# Side-chain swaps in an antibody Fv against a bacterial EIIA domain

The target is the PTS EIIA type-1 domain of the Bacillus subtilis PTS system beta-glucoside-specific EIIBCA component.

Target sequence: DGVFSAGVMGKGFAIEPEEGEVVSPVRGSVTTIFKTKHAIGITSDQGAEILIHIGLDTVKLEGQWFTAHIKEGDKVAPGDPLVSFDLEQIKAAGYDVITPVIVTN

Starting Fv, numbered sequentially along each chain: VH: EVQLVQSGAEVKKPGSSVKVSCKASGGSLSKYASSWVRQAPGQGLEWMGGIFLTYGKANYAQKFQGRVTITADESTSTAYMELSSLRSEDTAVYYCAREITKKDGTADSWGQGTLVTVSS VL: NFMLTQPHSVSESPGKTVTISCTRSSGFFILFSIYWYQQRPGSAPTTVIYRSNKRPSGVPDRFSGSIDSSSNSASLTISGLKTEDEADYYCQSFDEQQLVDVFGGGTKLTVL

Backbone model:
Amino acid sequence: DGVFSAGVMGKGFAIEPEEGEVVSPVRGSVTTIFKTKHAIGITSDQGAEILIHIGLDTVKLEGQWFTAHIKEGDKVAPGDPLVSFDLEQIKAAGYDVITPVIVTN
Amino acid sequence: EVQLVQSGAEVKKPGSSVKVSCKASGGSLSKYASSWVRQAPGQGLEWMGGIFLTYGKANYAQKFQGRVTITADESTSTAYMELSSLRSEDTAVYYCAREITKKDGTADSWGQGTLVTVSS
Amino acid sequence: NFMLTQPHSVSESPGKTVTISCTRSSGFFILFSIYWYQQRPGSAPTTVIYRSNKRPSGVPDRFSGSIDSSSNSASLTISGLKTEDEADYYCQSFDEQQLVDVFGGGTKLTVL
Repeated sequence: DGVFSAGVMGKGFAIEPEEGEVVSPVRGSVTTIFKTKHAIGITSDQGAEILIHIGLDTVKLEGQWFTAHIKEGDKVAPGDPLVSFDLEQIKAAGYDVITPVIVTN
Repeated sequence: EVQLVQSGAEVKKPGSSVKVSCKASGGSLSKYASSWVRQAPGQGLEWMGGIFLTYGKANYAQKFQGRVTITADESTSTAYMELSSLRSEDTAVYYCAREITKKDGTADSWGQGTLVTVSS
Repeated sequence: NFMLTQPHSVSESPGKTVTISCTRSSGFFILFSIYWYQQRPGSAPTTVIYRSNKRPSGVPDRFSGSIDSSSNSASLTISGLKTEDEADYYCQSFDEQQLVDVFGGGTKLTVL
């Protein structure tokens, strides 16, 4: 269900999704959507650069089972859908779906 | 459980090519990432290249770009690594390896290794 | 490009605990799986940790893996050390920019 605790690591947090959808954690604009759709960059209105990386090593899936709902330059608010993914197929292919959300600056 | 059996040791002259085979049993190569790793005498493991997914696209370490070709034949469950323009520095044990997947639950699978000796 | 740096060697007595580090020079470890391989002399490597902290079947639970995101490092910990654990240990991670796997330089574990 995407429940997470406050990031004790200082630079971000990770979630274990129960659903195959990632939403924006902040108000800002989309600065990067990877061509494989597994990772998204957002710059918040306050200037924080945030990377959301769906799963570990999932660039190796080459975009299979990912669908983007945004493009570079789009403005987003908390809760806006960013990317849908087929959680069960990704797990069946042997990939973790734990999703780091980190501040890169 | 997938077992990987590699072709036998080879002695090659500089400038020639070698093609090492890696036959899988107990699973299909097209469903698993396959990697090729070598180890020169007394040295560490060095990744050469691999096929990450069922798409069949191979990726290669920059050091080997243009000299290595990795292919797979699904009908025989066999992967191949061919290294051309051999030099003495290519003397090494060559391993094929398969990444563990959730579906297997599973032990890793490394081949037994193939010694390739390049000498004049 | 990044490098994975491991100590060249570590040693420890039977029954004790040893930790082997693997430090990533750039990028964030938390974004990628870390694998740990054991290689005894004359043998092919075997996987002792996959996906950062999971053990393949047959690997004793005294082997464990962890990541410390604040130091951008991964660790292999072997408790209850046995003489049979004497081997070379390699970490491996993925370079998303180059689409290649990267191995650490390896650590020789000596059990004295």

All structures and outcomes here reflect a computational prediction of the interface, and none comes from a laboratory measurement.

## 1. Heavy-chain Phe52Gln

In the starting design, the first reference, heavy-chain Phe52 in CDR-H2 rests against target Lys60. Swapping it for glutamine lowers predicted affinity. Gln52 cannot be placed reliably, so the cause is uncertain, although losing the ring's contact with lysine may contribute. The reference keeps Phe52.

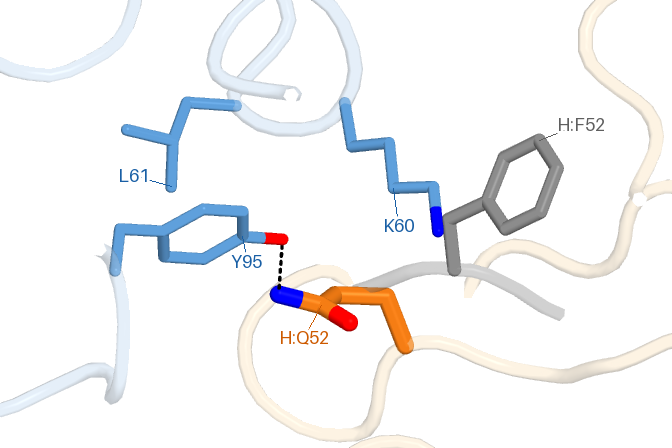
Heavy-chain Phe52Gln near target Lys60, Leu61 and Tyr95, with the old side chain gray, the new one orange and target residues blue. Only one of the repeated predictions is pictured each time, with dashes for its possible hydrogen bonds; the description keeps to bonds found in a majority of the models.

## 2. Light-chain Phe28Ile

Light-chain Phe28 in CDR-L1 contacts target Ile102. With isoleucine here, the candidate is expected to bind about as strongly. Ile28 meets target Met9 and Thr104 in a shifted pose, where new heavy-chain contacts may offset lost hydrogen bonds to target Asp57. The reference stands.

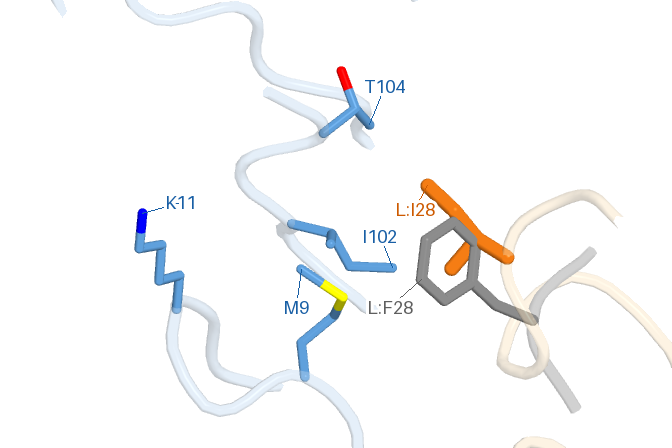
Light-chain Phe28Ile with target Met9, Ile102 and Thr104.

## 3. Light-chain Phe94Leu

Light-chain Phe94 in CDR-L3 lies against target Val59 and Lys60. Phe94Leu slightly improves predicted binding. Leu94 touches target Asp57 and Lys60, while light-chain Leu99 gains contact with target Lys60 and Glu62. A smaller, still nonpolar side chain may let the loop settle more closely. This candidate becomes the reference.

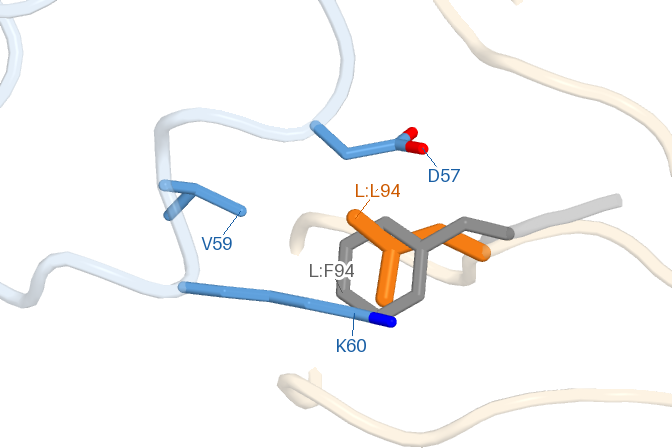
Light-chain Phe94Leu with target Asp57, Val59 and Lys60.

## 4. Light-chain Arg51Tyr and Leu94Arg

Light-chain Arg51 in CDR-L2 hydrogen-bonds to the target Gly94 backbone and pairs with target Asp96; light-chain Leu94 touches target Asp57 and Lys60. Together, the swaps lower computed affinity slightly. The pose shifts, with Tyr51 hydrogen-bonding to target Asp57 and Arg94 forming a salt bridge to it. Arg94 also approaches target Lys60, so repulsion may contribute, as may the loss of Arg51. Neither swap is kept.

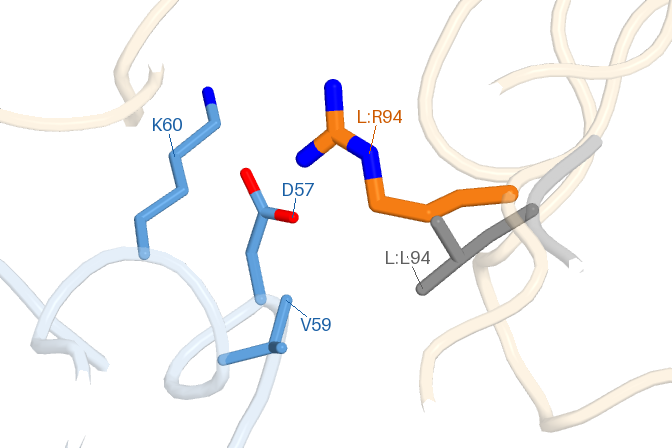
Light-chain Leu94Arg with target Asp57, Val59 and Lys60, the old binder superimposed on the new pose.

## 5. Heavy-chain Lys102Glu

Heavy-chain Lys102 in CDR-H3 only grazes target Gly94. With glutamate instead, the Fv is predicted to bind about as well. Glu102 sits near the similarly charged target Asp96, and light-chain Asp101 loses its salt bridge to target Lys60. The contacts do not explain this tolerance. The reference is unchanged.

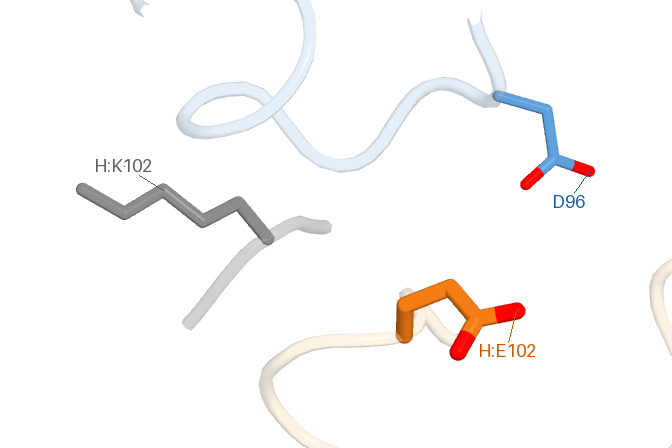
Heavy-chain Lys102Glu with target Asp96, the old binder superimposed on the new pose.

## 6. Heavy-chain Tyr55Phe

Heavy-chain Tyr55 in CDR-H2 has no consistent partner on the target. Tyr55Phe has essentially no effect on modelled binding. Phe55 also lacks a partner, suggesting that the hydroxyl contributes little. The swap is not retained.

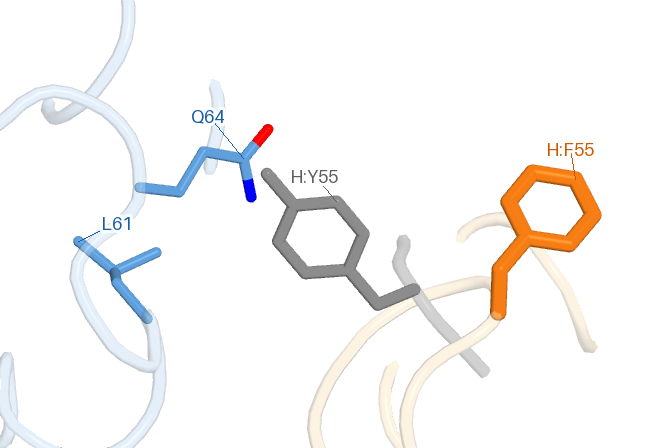
Heavy-chain Tyr55Phe with target Leu61 and Gln64.

## 7. Heavy-chain Phe52Arg and light-chain Ser33Asn

Heavy-chain Phe52 contacts target Lys60, while light-chain Ser33 in CDR-L1 hydrogen-bonds to target Asp57 through both backbone and side chain. The paired swaps raise predicted affinity.

Arg52 bonds to the target Ala93 backbone. Asn33 preserves the bonds to target Asp57 and adds contact with target Leu56, and light-chain Leu31 forms a main-chain hydrogen bond with target Asp57. A closer CDR-L1 fit may outweigh losses elsewhere, including a salt bridge to target Lys60, but this candidate cannot separate the swaps. Both enter the reference.

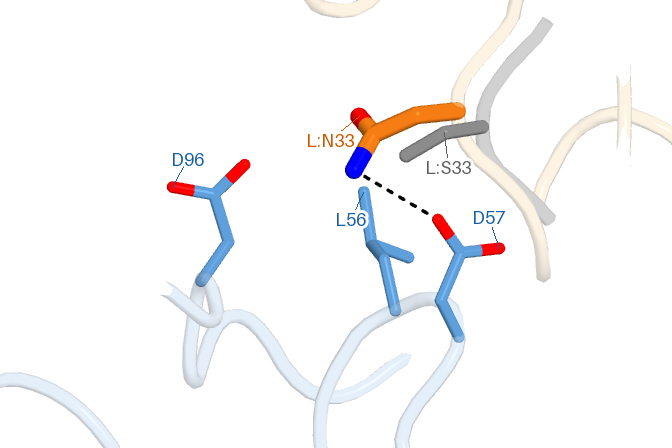
Light-chain Ser33Asn with target Leu56, Asp57 and Asp96.

## 8. Heavy-chain Tyr55Phe

Heavy-chain Tyr55 now lies against target Trp65 and Ala93. With phenylalanine here, expected binding is about as strong. The ring moves to target Leu61, and heavy-chain salt bridges form with target Lys60 and Glu62 as some light-chain packing disappears, perhaps an even exchange. Tyr55 stays.

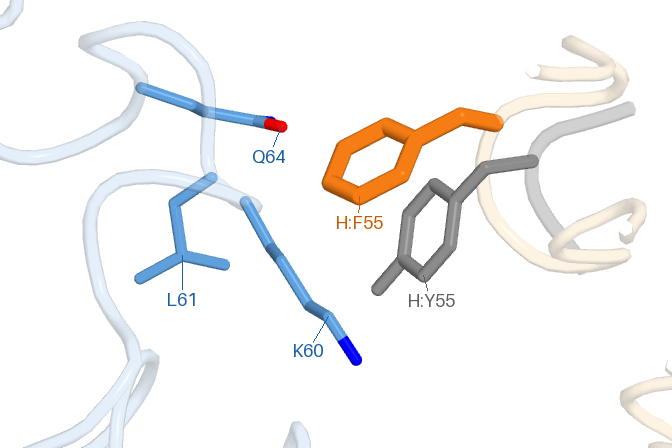
Heavy-chain Tyr55Phe with target Lys60, Leu61 and Gln64, the old binder superimposed on the new pose.

## 9. Heavy-chain Arg52Ile and light-chain Leu31Asp

Heavy-chain Arg52 bonds to the target Ala93 backbone; light-chain Leu31 covers target His53 and Pro100 and shares a main-chain bond with target Asp57. These swaps weaken predicted binding. In a different pose, Ile52 makes no lasting contact, and Asp31 still touches target His53 but lies near target Asp57. Replacing nonpolar packing with a repelling charge is a plausible cause, though not isolated. Both swaps are dropped.

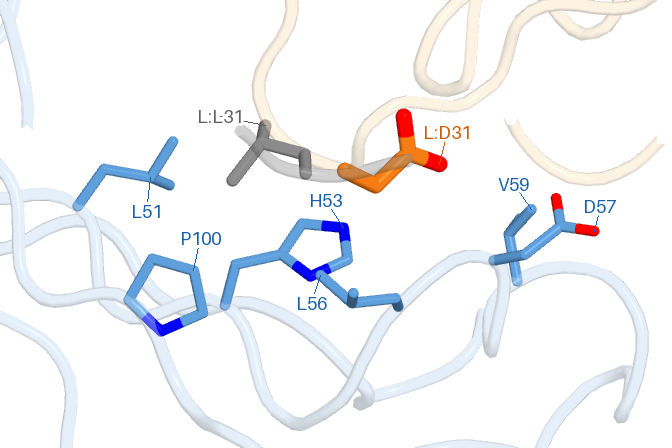
Light-chain Leu31Asp with target His53, Asp57 and Pro100.

## 10. Light-chain Leu99Lys

Light-chain Leu99 in CDR-L3 touches target Val59 and Glu62. With lysine here, the Fv is predicted to bind slightly more strongly. Lys99 retains the valine contact and forms a salt bridge with the glutamate, probably because its hydrocarbon stem and charged tip suit these unlike neighbours. Light-chain Glu96 also regains hydrogen bonds to target His38 and His53. This candidate becomes the reference.

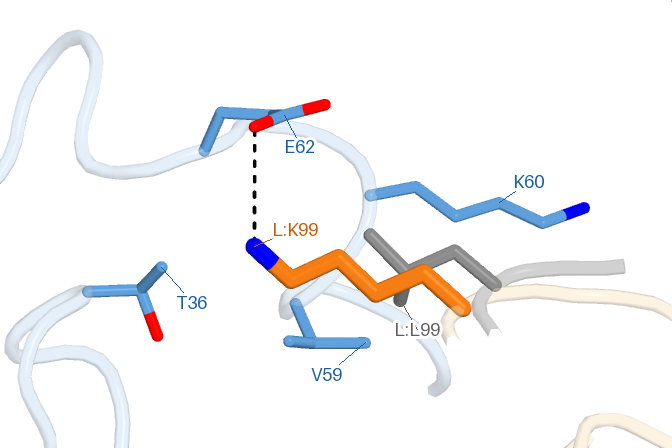
Light-chain Leu99Lys with target Val59, Lys60 and Glu62.

## 11. Heavy-chain Tyr55Phe and Thr106Leu

Heavy-chain Tyr55 now touches and hydrogen-bonds to target Gln64, whereas heavy-chain Thr106 in CDR-H3 has no stable contact. The swaps leave computed affinity about the same. Phe55 lies among target Leu61, Gln64 and Trp65, possibly replacing the bond with packing, and Leu106 remains unengaged. Neither is carried forward.

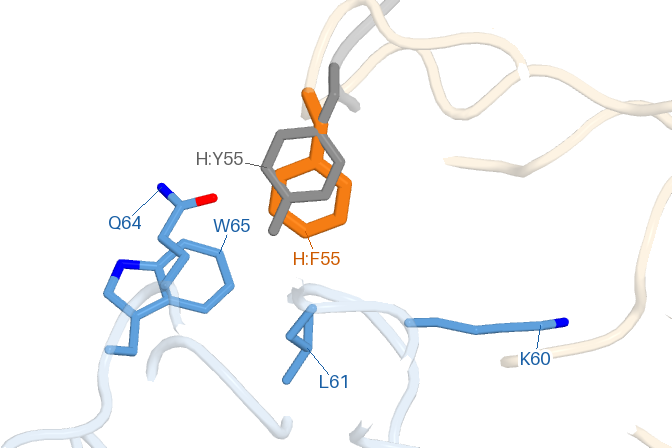
Heavy-chain Tyr55Phe with target Leu61, Gln64 and Trp65.

## 12. Heavy-chain Ala33Ile

Heavy-chain Ala33 in CDR-H1 does not consistently reach the target. Ala33Ile has no appreciable effect on predicted binding. The larger side chain finds no partner either, probably because it sits too far away. The reference stands.

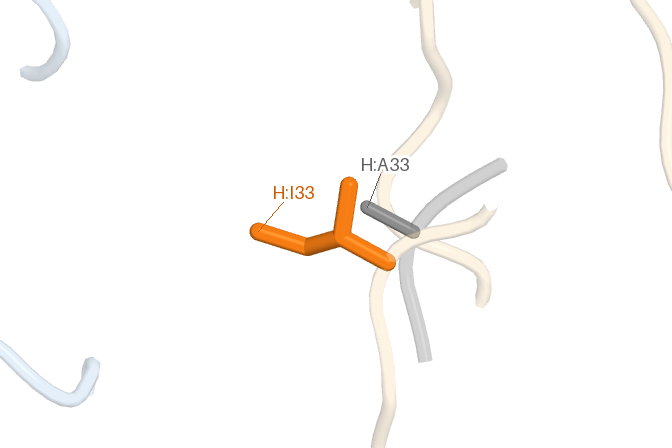
Heavy-chain Ala33Ile, with no target residue near enough to draw.

## 13. Heavy-chain Arg52Phe and Tyr55Phe

Heavy-chain Arg52 and Tyr55 hydrogen-bond to target Tyr95 and Gln64, respectively. With phenylalanine at both, the candidate is expected to bind about as strongly. Phe52 meets target Lys60, Phe55 touches target Gln64, and heavy-chain Leu53 settles against target Lys60, Leu61 and Glu62. Packing seems to compensate for the missing bonds. The reference is unchanged.

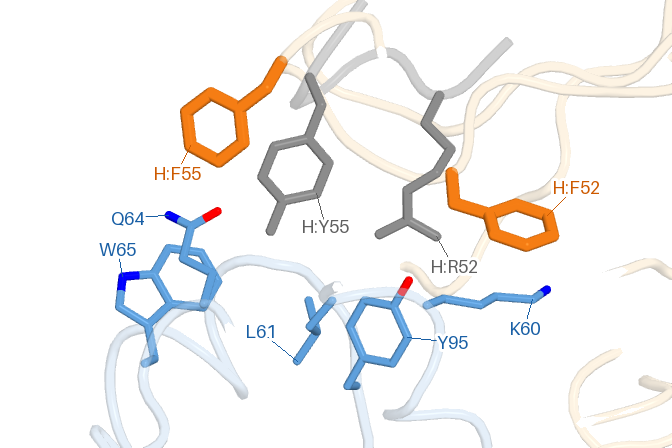
Heavy-chain Arg52Phe and Tyr55Phe with target Lys60, Gln64 and Tyr95.

## 14. Heavy-chain Arg52Phe

Heavy-chain Arg52, bonded to target Tyr95, is swapped alone. This keeps predicted affinity roughly level. Phe52 contacts target Lys60 in a shifted pose that gains heavy-chain packing but loses salt bridges to target Glu62. The tie suggests that light-chain Asn33 supplies much of the gain in candidate 7, although the background differs. Arg52 stays.

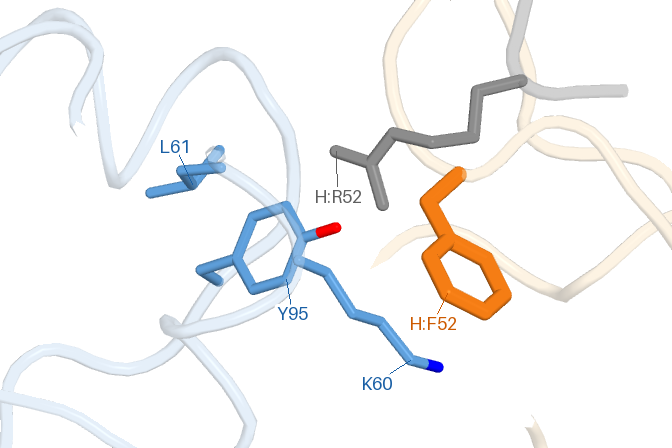
Heavy-chain Arg52Phe with target Lys60, Leu61 and Tyr95.

## 15. Light-chain Leu31Tyr and Glu96Asn

Light-chain Leu31 rests on target His53, Pro100 and Ile102; light-chain Glu96 in CDR-L3 hydrogen-bonds to target His38 and His53 and touches target Val59. The swaps greatly weaken modelled binding. Tyr31 keeps much of the packing and the main-chain bond to target Asp57, but Asn96 disengages, the pose shifts, and salt bridges to target Lys60 and Glu62 break. Losing the histidine bonds may be responsible, though tyrosine's bulk could also matter. Neither swap is kept.

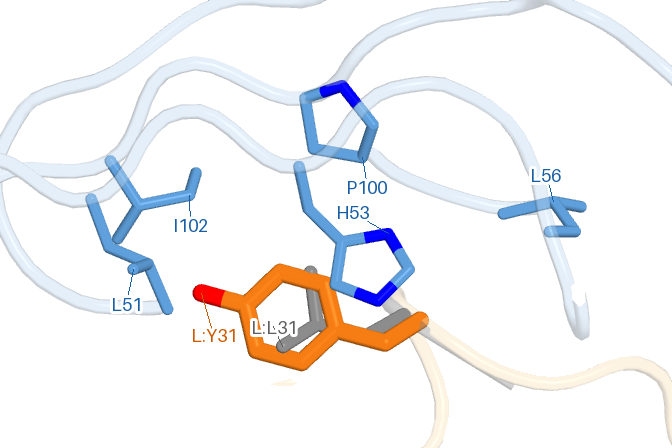
Light-chain Leu31Tyr with target Leu51, His53 and Pro100.

## 16. Light-chain Glu96Thr

Light-chain Glu96, the partner of target His38, His53 and Val59, is changed alone. With threonine here, the Fv is predicted to bind far less strongly. Thr96 holds none of these contacts, and the pose shifts. Like asparagine, threonine is shorter and neutral, suggesting that the histidines call for glutamate's reach, its carboxylate or both. Glu96 is retained.

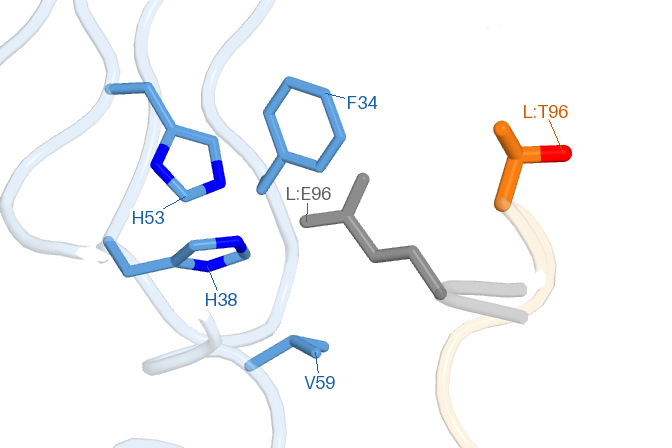
Light-chain Glu96Thr with target His38, His53 and Val59.

## 17. Heavy-chain Tyr55Phe and Lys102Glu

Heavy-chain Tyr55 bonds to target Gln64, and heavy-chain Lys102 now pairs with target Asp96. The swaps have little effect on computed binding. Phe55 contacts target Leu61, Trp65, Ala93 and Tyr95, while Glu102 has no regular partner. Broader packing may balance the lost polar contacts, including the bond from light-chain Glu96 to target His53. The reference stands.

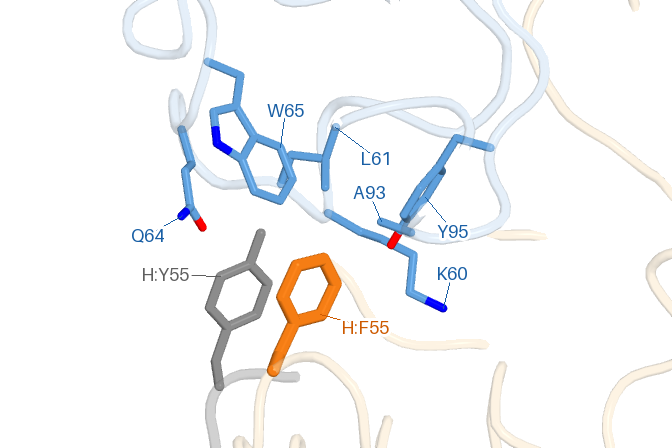
Heavy-chain Tyr55Phe with target Leu61, Trp65, Ala93 and Tyr95.

## 18. Light-chain Arg51Asn

Light-chain Arg51 forms a salt bridge with target Asp96. Swapping it for asparagine lowers predicted affinity. Asn51 makes no persistent contact, and new heavy-chain packing against target Ala92 and Gly94 does not compensate. A long, positive side chain appears to suit this position. The reference keeps Arg51.

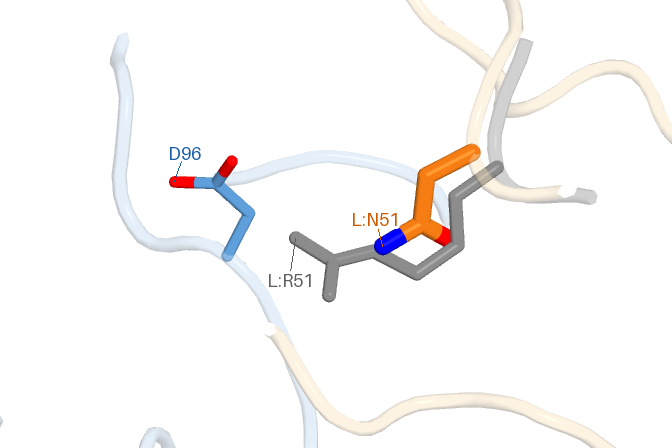
Light-chain Arg51Asn with target Asp96.

## 19. Heavy-chain Arg52Glu and light-chain Ile30Val

Heavy-chain Arg52 bonds to target Tyr95, and light-chain Ile30 in CDR-L1 touches target Ile102. With both swaps, expected binding is about as strong. Val30 contacts target Met9 instead. Glu52 keeps the tyrosine bond and pairs with target Lys60 as light-chain Asp101 releases it, so one salt bridge may simply replace another. Neither swap is adopted.

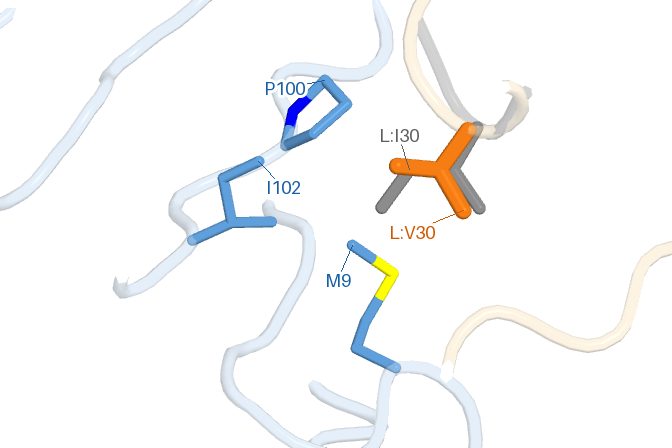
Light-chain Ile30Val with target Met9, Pro100 and Ile102.

## Final design and interface preferences

Candidate 10 is the best overall, carrying heavy-chain Phe52Arg and light-chain Ser33Asn, Phe94Leu and Leu99Lys. It is predicted to bind far better than the starting design, with moderate confidence in the modelled interface.

Final sequence: VH: EVQLVQSGAEVKKPGSSVKVSCKASGGSLSKYASSWVRQAPGQGLEWMGGIRLTYGKANYAQKFQGRVTITADESTSTAYMELSSLRSEDTAVYYCAREITKKDGTADSWGQGTLVTVSS VL: NFMLTQPHSVSESPGKTVTISCTRSSGFFILFNIYWYQQRPGSAPTTVIYRSNKRPSGVPDRFSGSIDSSSNSASLTISGLKTEDEADYYCQSLDEQQKVDVFGGGTKLTVL

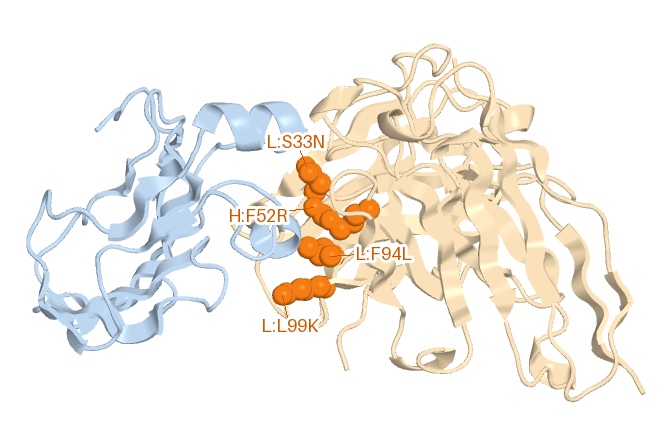
The final complex, with the target pale blue, the binder pale orange and side chains that differ from the start as orange spheres.

The predictions favor an interface carried mainly by the light chain. The clearest preferences are glutamate at light-chain 96, reaching target His38 and His53, and arginine at light-chain 51, pairing with target Asp96. Smaller gains come from light-chain Leu94 against target Asp57 and Lys60, and light-chain Lys99 spanning target Val59 and Glu62. Paired swaps give less direct support for light-chain Asn33 bonding to target Asp57 and for nonpolar light-chain Leu31 over target His53, Pro100 and Ile102.

The heavy chain is more permissive: position 52 accepts arginine, phenylalanine and, in a paired swap, glutamate, though glutamine fares worse, and the swaps at 33, 55, 102 and 106 change little. On the light chain, the predictions favor avoiding short, neutral residues at 51 and 96 and, more tentatively, an acid or a bulky ring at 31 and a positive charge at 94 beside target Lys60.